The binder, a nanobody, covered a mostly helical surface of an Rha family transcriptional regulator from Enterobacterales, where aromatic and aliphatic side chains lay among charged ones. All structures and shifts in binding described here were computed, and none was checked by experiment.

Target sequence, possibly a single domain of the protein: MTMQSNNIDLMNDKLVDMVFITEFTGLSDKWFYKLISEGKFPKPIKLGRSSRWKESELKEWLYERIEQSRL

Starting nanobody, numbered sequentially rather than by an antibody scheme: QVQLVESGGGLVQAGGSLRLSCAASGSISGILFMGWYRQAPGKERELVAAILRRHDFTYYADSVKGRFTISRDNAKNTVYLQMNSLKPEDTAVYYCAALTAEGDDDYWGQGTQVTVSS

Predicted structure:
């Protein structure tokens, strides 16, 4: 029996909400909704009336902010 | 408006250590990251290390991983770059930066020279 588990990677893509994002970044939700409207932050995954993002999208956005701050 | 005051640069022998400091003042609530860039003569400015203002999410360039450590003191609105095992290729002007979510309002210090002699 060969147990080749890729299941560990599944835990890296959990969904987060705006409360998590604001606590993680220290920025208000109004900042993120403005950024979404300007195309500068990923659009949410809509789950009915709820908005979710992949945690990996948040981290990728953070890395992009660092990269794009270069002159 | 954010003002950044850098200190701690200088001349050091290879293998030595320096600690850079950057104190931020003004309207800091919109700052997402604080961090350090460096620019060597004839090269483009490169990111060295960054840290989220509110959390311990950090970034390091591959060239400095394991040798440099970024940290912060939120009571003083200050970030530090501890630079150990310095190499001549670390010679550069080091710039403190305060990075906003949009990038339009990024703030930069004046730069501090770090020179590592062999």
């Amino acid at each position: 029996m060969t147990m080749q588990s890729n299941n560990i990677d599944l835990m890296n893509d959990k969904l987060v909400d705006m409360v998590f994002i604001t606590e993680f970044t220290g920025l208000s939700d109004k900042w993120f909704y403005k950024l979404i409207s300007e195309g500068k932050f990923p659009k949410p995954i809509k789950l009915g009336r709820s908005s979710r993002w992949k945690e990996s999208e948040l981290k990728e956005w953070l890395y992009e902010r660092i990269e794009q701050s270069r002159l | 408006q954010v003002q950044l005051v850098e200190s701690g640069g200088g001349l050091v022998q290879a293998g030595g250590s320096l600690r850079l400091s950057c104190a931020a003042s003004g309207s800091i609530s919109g700052i997402l990251f604080m961090g350090w860039y460096r620019q060597a003569p004839g090269k483009e400015r490169e990111l060295v290390a960054a840290i989220l203002r509110r959390h311990d999410f950090t970034y390091y360039a591959d060239s400095v991983k394991g040798r440099f450590t970024i940290s912060r003191d939120n009571a003083k609105n200050t970030v530090y770059l501890q630079m150990n095992s310095l190499k001549p290729e670390d010679t550069a002007v080091y710039y403190c930066a305060a990075l906003t979510a949009e990038g339009d309002d990024d703030y930069w210090g004046q730069g501090t020279q770090v020179t590592v002699s062999s």

Each candidate was made from the parent sequence, meaning the best design up to that point.

The first candidate combined G30->P and F33->E in CDR1. G30 had grazed target L27, and F33 had rested on target L62 and I66. Predicted affinity went down, and the changes were dropped. No reliable bound structure emerged. A charge facing hydrophobic residues may have been costly, but the two changes were not separated.

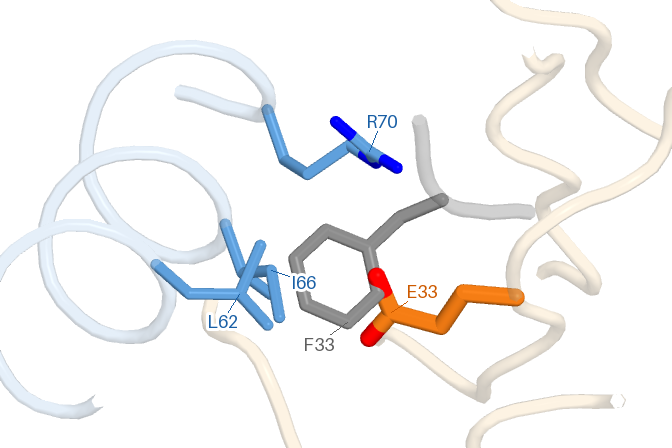
F33->E is shown with target L62, I66 and R70, with the old side chain gray, the new one orange and target residues blue. Each close-up shows one of several predicted models, with close polar atoms joined by dashes; the text follows the consensus of the predictions, so the two can differ.

R54->V altered a CDR2 residue that lay against target T25 and G26. Its predicted effect was to strengthen binding, and this candidate became the parent sequence. Valine touched the same residues, so a compact, uncharged side chain may have fitted this helix end at less cost than a long, flexible one.

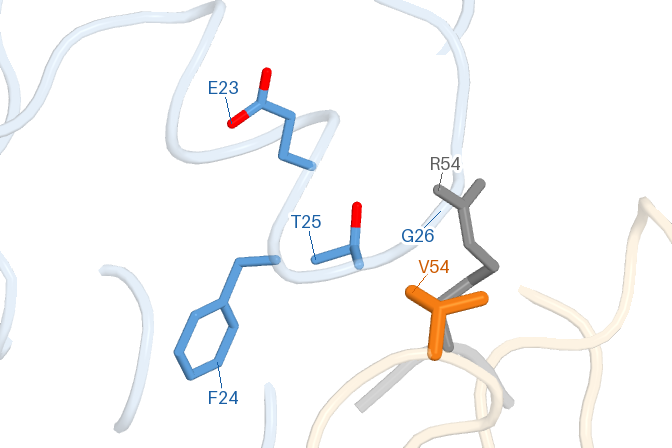
R54->V is shown with target E23, F24, T25 and G26.

E102->Y replaced a CDR3 glutamate that touched target W31 in the new parent sequence. With this change, the binder was predicted to hold the target about equally well, and it was not adopted. Tyrosine reached target W31, K34 and L35 and hydrogen-bonded to E38, so broader contact alone brought no evident gain.

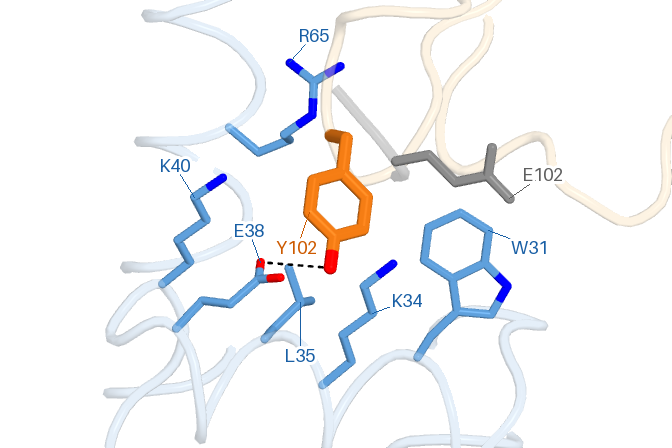
E102->Y is shown with target W31, K34, L35 and E38.

The next candidate paired G30->P, at the glancing contact with target L27, with E102->Y, beside target W31. Computationally, it bound comparably to the parent sequence, which was retained. Proline met target W31, and tyrosine met target W31, K34, L35 and K40. Tolerance of proline here suggested that F33->E had caused the earlier loss.

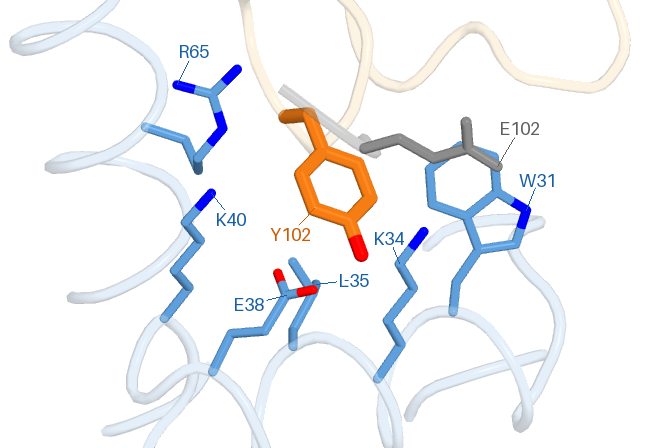
E102->Y is shown with target W31, K34, L35 and K40.

Y59->F removed the hydroxyl from a CDR2 ring lying on target Y63 and I66. Predicted affinity stayed about the same, and tyrosine was kept. Phenylalanine preserved both contacts, suggesting that the ring mattered more than the hydroxyl in this background.

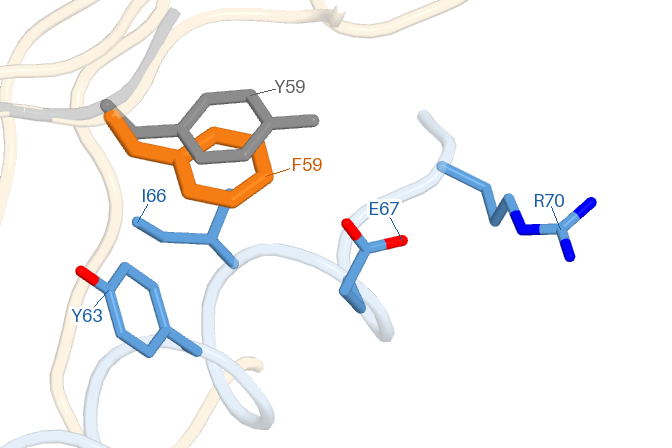
Y59->F is shown with target Y63, I66 and E67.

H55->R in CDR2 was then combined with E102->Y; the old residues had touched target F24 and W31, respectively. The pair strengthened predicted binding, and both entered the parent sequence. R55 stayed against target F24 and hydrogen-bonded to the backbone of E23 and F24. Y102 lay across target W31, K34, L35 and E38, with a hydrogen bond to E38 and another from its own backbone to target R65. Because E102->Y alone had been neutral, arginine probably made the difference, alone or together with tyrosine.

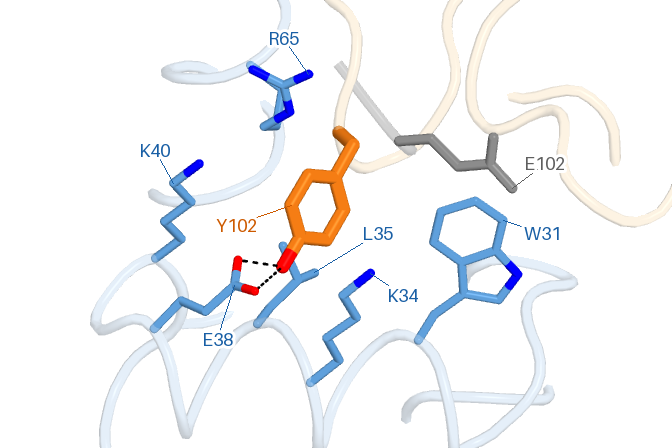
E102->Y is shown with target W31, K34, L35, E38 and R65.

F33->L and A101->V were tested together. F33 had covered target L62 and I66, while A101 in CDR3 had touched target W31 and W61 and bonded through its backbone to R65. The modelled grip was worse, and neither change was kept. L33 retained only target I66; V101 met target L27, W31 and L35 and kept the backbone bond. Binder D106 gained a salt bridge to target R65, but binder Y37 lost its hydrogen bond to target S69. Either reduced coverage at position 33 or added bulk at 101 could have been responsible.

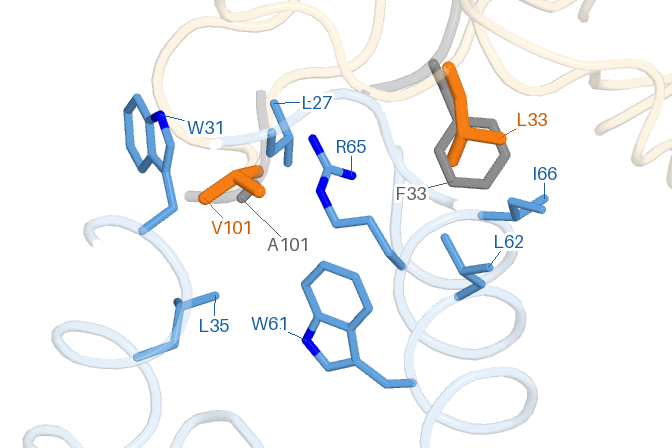
A101->V and F33->L are shown with target L27, W31, L35, W61, L62, R65 and I66.

L52->S changed a CDR2 leucine seated against target F24 and L62. Computationally, this binder compared very unfavorably with the parent sequence and was discarded. It could not be placed on the target with confidence. A small, polar serine presumably left a hydrophobic space unfilled.

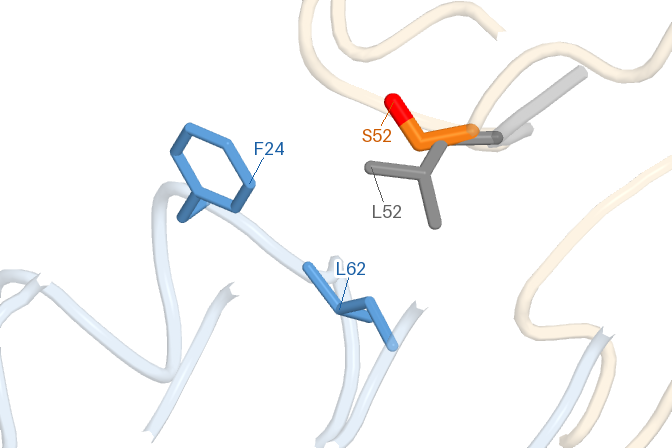
L52->S is shown with target F24 and L62.

L99->V shortened a CDR3 side chain in contact with target S69. Predicted affinity fell, so leucine remained. Valine still touched target S69, and the contacts did not explain the loss.

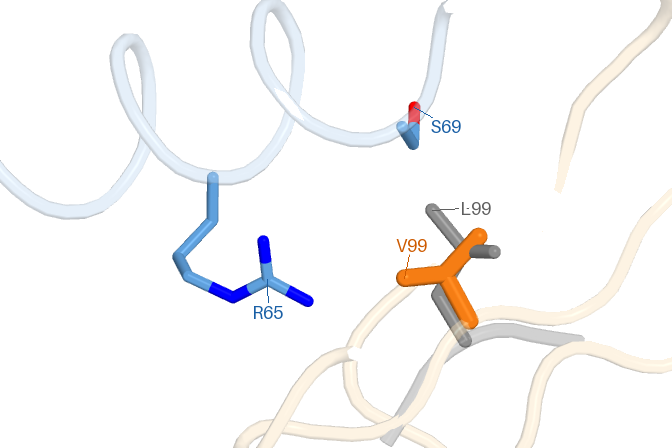
L99->V is shown with target R65 and S69.

G103->P replaced a CDR3 glycine that only brushed target R65. The change greatly strengthened predicted binding and was carried forward. Proline sat against target R65 and Q68, and binder D106 gained a salt bridge to target R65 and a hydrogen bond to S69, although binder A101 left target W61. Proline restricts backbone motion, so it may have both added contact surface and held the loop in a shape suited to this helix.

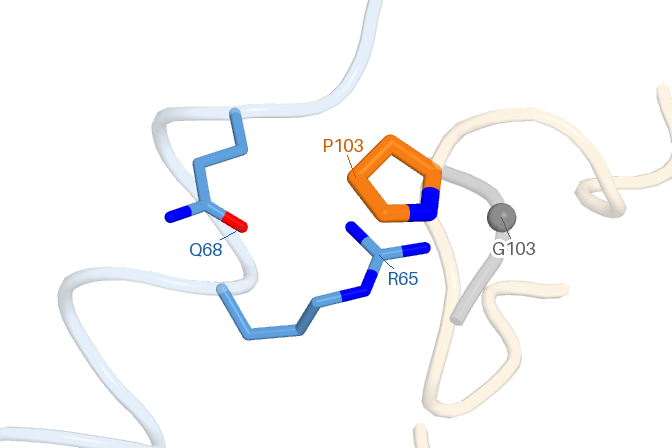
G103->P is shown with target R65 and Q68.

D104->E lengthened a CDR3 residue that had no persistent contact with the target. The binder's predicted grip was about the same, and aspartate stayed. Glutamate likewise found no steady partner, consistent with a position outside the interface.

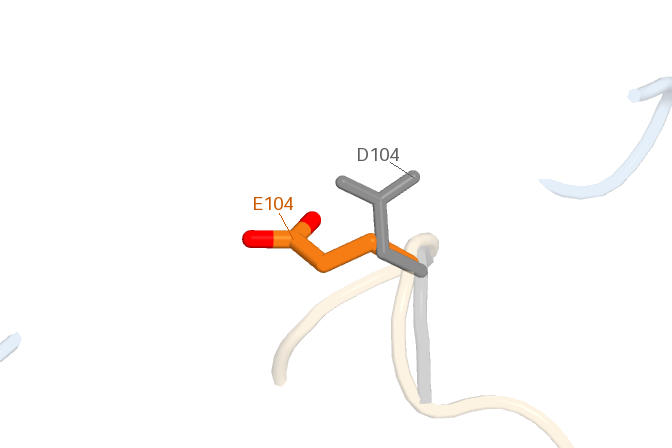
D104->E is shown, with no target residue near enough to draw.

V54->R restored the starting residue where valine lay on target T25 and G26. In the computation, this binder bound less favorably than the parent sequence, which kept valine. Arginine touched the same residues, and binder A101 and W108 gained contact with target W61 and R70, respectively. However, hydrogen bonds from binder R55 to the target F24 backbone and from binder Y59 to target E67 disappeared, suggesting that arginine disturbed the seating of CDR2.

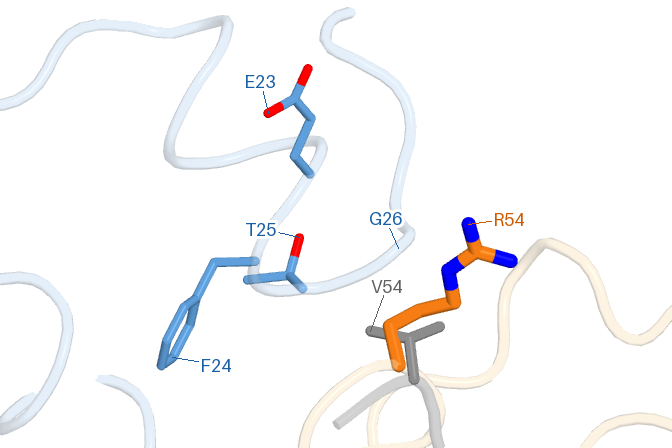
V54->R is shown with target E23, F24, T25 and G26.

R55->Y replaced the arginine that touched target F24 and bonded to the backbone of E23 and F24. Predicted affinity decreased, and the change was rejected. Tyrosine kept the F24 contact without the hydrogen bonds, whose loss was the likely cause. Binder Y102 also lost target K34, while binder A101 regained target W61.

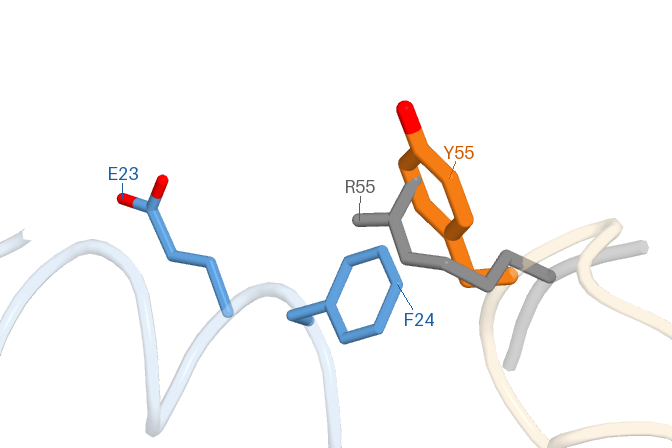
R55->Y is shown with target E23 and F24.

R55->W put a larger ring in place of the same arginine, beside target E23 and F24. Its computed effect was to weaken binding, and arginine was retained. Tryptophan rested on target F24 without the backbone bonds, and binder A101 again reached target W61. Aromatic surface apparently could not replace arginine's hydrogen bond donors, which suit the exposed carbonyls at a helix end.

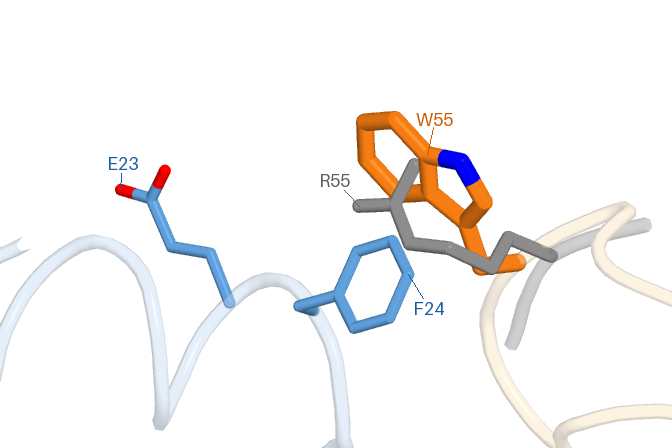
R55->W is shown with target E23 and F24.

S29->H enlarged a CDR1 residue that skimmed target G26 and L27. With histidine, the binder was expected to hold the target about as well, and the parent sequence stood. The contacts remained marginal, suggesting a peripheral position.

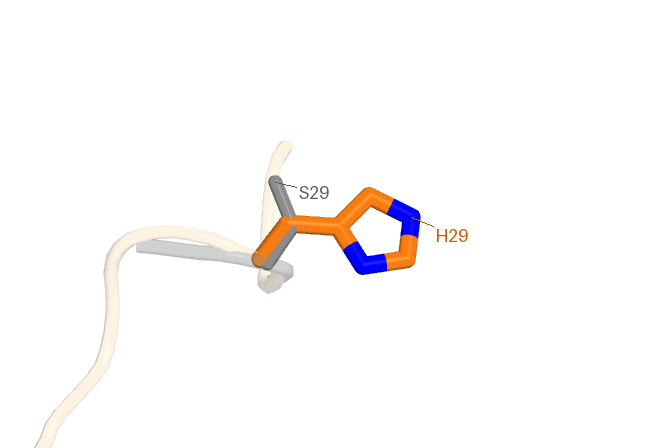
S29->H is shown, with no target residue near enough to draw.

Y102->G removed the ring that spanned target W31, K34, L35 and E38 and hydrogen-bonded to E38. Computationally, this binder compared unfavorably with the parent sequence and was set aside. Glycine made only a backbone hydrogen bond to target R65. Binder T100 and A101 gained contact with target W31 and W61, respectively, but binder Y37 lost its contact with target S69, and binder Y59 lost target Y63 and E67. Tyrosine thus appeared to contribute, even though it had earlier been no better than glutamate.

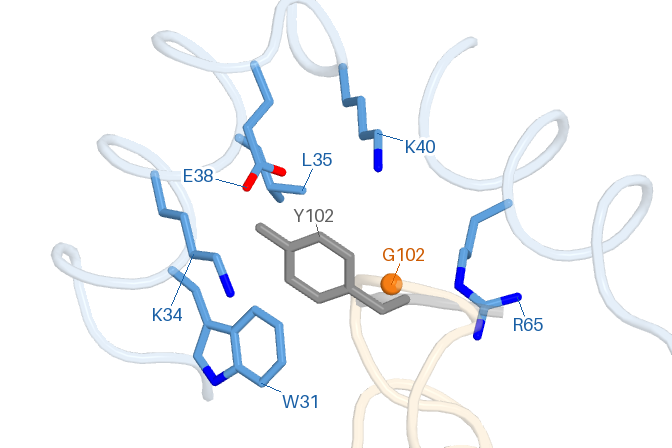
Y102->G is shown with target W31, K34, L35, E38 and R65.

V54->Q and Y102->Q replaced the valine on target T25 and G26 and the tyrosine on target W31, K34, L35 and E38. Predicted affinity dropped, and neither was adopted. Q54 added target F24, while Q102 touched target W31 and L35 and hydrogen-bonded to E38, K40 and, through its own backbone, R65. Binder R55 lost its bond to target F24, and binder P103 left target R65 and Q68. These losses may have outweighed the new contacts, but could not be assigned to either change.

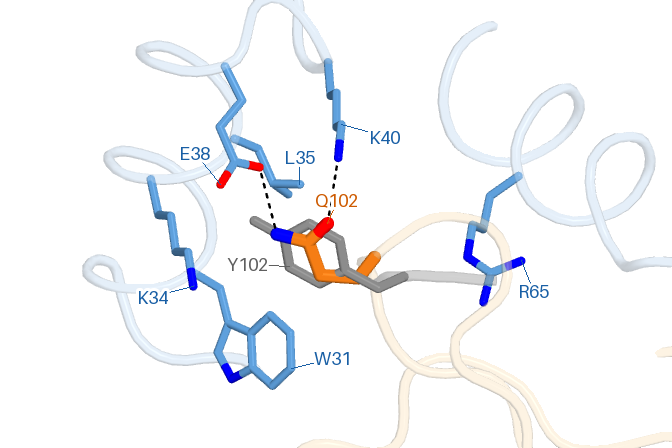
Y102->Q is shown with target W31, L35, E38, K40 and R65.

R55->M and Y102->I replaced the residues bonded to the target backbone at E23 and F24 and to target E38, respectively. Together they weakened predicted binding and were not kept. Methionine touched only target F24, and isoleucine touched target W31 and bonded through its backbone to R65. The missing side-chain hydrogen bonds and narrower coverage were plausible causes, though their shares were unresolved.

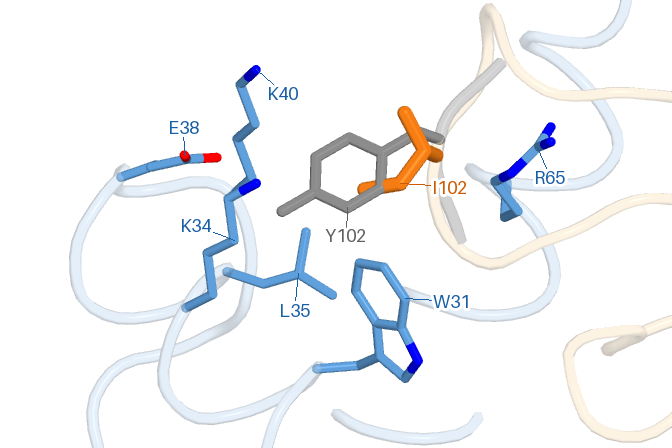
Y102->I is shown with target W31, K34, L35, E38 and R65.

The best design overall carried R54->V, H55->R, E102->Y and G103->P. Its interface was modelled with confidence, and its predicted binding was far better than that of the starting nanobody.

Final sequence: QVQLVESGGGLVQAGGSLRLSCAASGSISGILFMGWYRQAPGKERELVAAILRVRDFTYYADSVKGRFTISRDNAKNTVYLQMNSLKPEDTAVYYCAALTAYPDDDYWGQGTQVTVSS

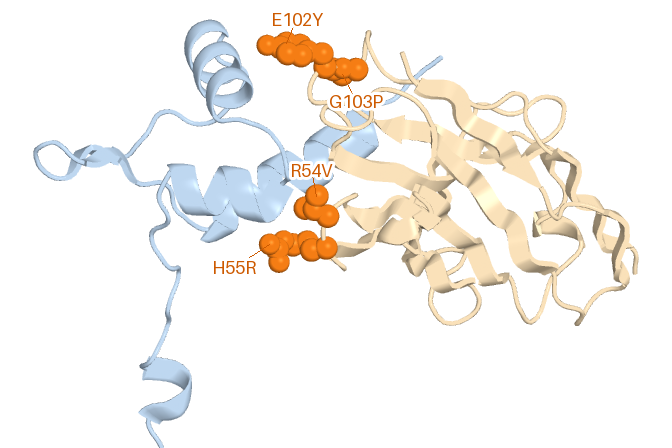
The whole final complex is shown with the target pale blue, the binder pale orange and the side chains that differ from the start as orange spheres.

The predictions favored a hydrophobic center, with binder L32, F33, L52, F57 and Y59 covering the surface around target F24, L62, Y63 and I66. At one edge, they favored compact valine at binder position 54 and arginine at 55 to bond with the target backbone. In CDR3, they favored leucine at 99, tyrosine at 102 across target W31, K34, L35 and E38 when accompanied by binder R55, and especially proline at 103 against target R65 and Q68, with binder D106 pairing with R65. The changes tried at binder positions 29, 59 and 104 made little difference. The predictions argued against serine at 52, arginine at 54, tyrosine or tryptophan at 55, valine at 99 and glycine at 102 and, less certainly because the changes came in pairs, against replacing F33 or enlarging A101.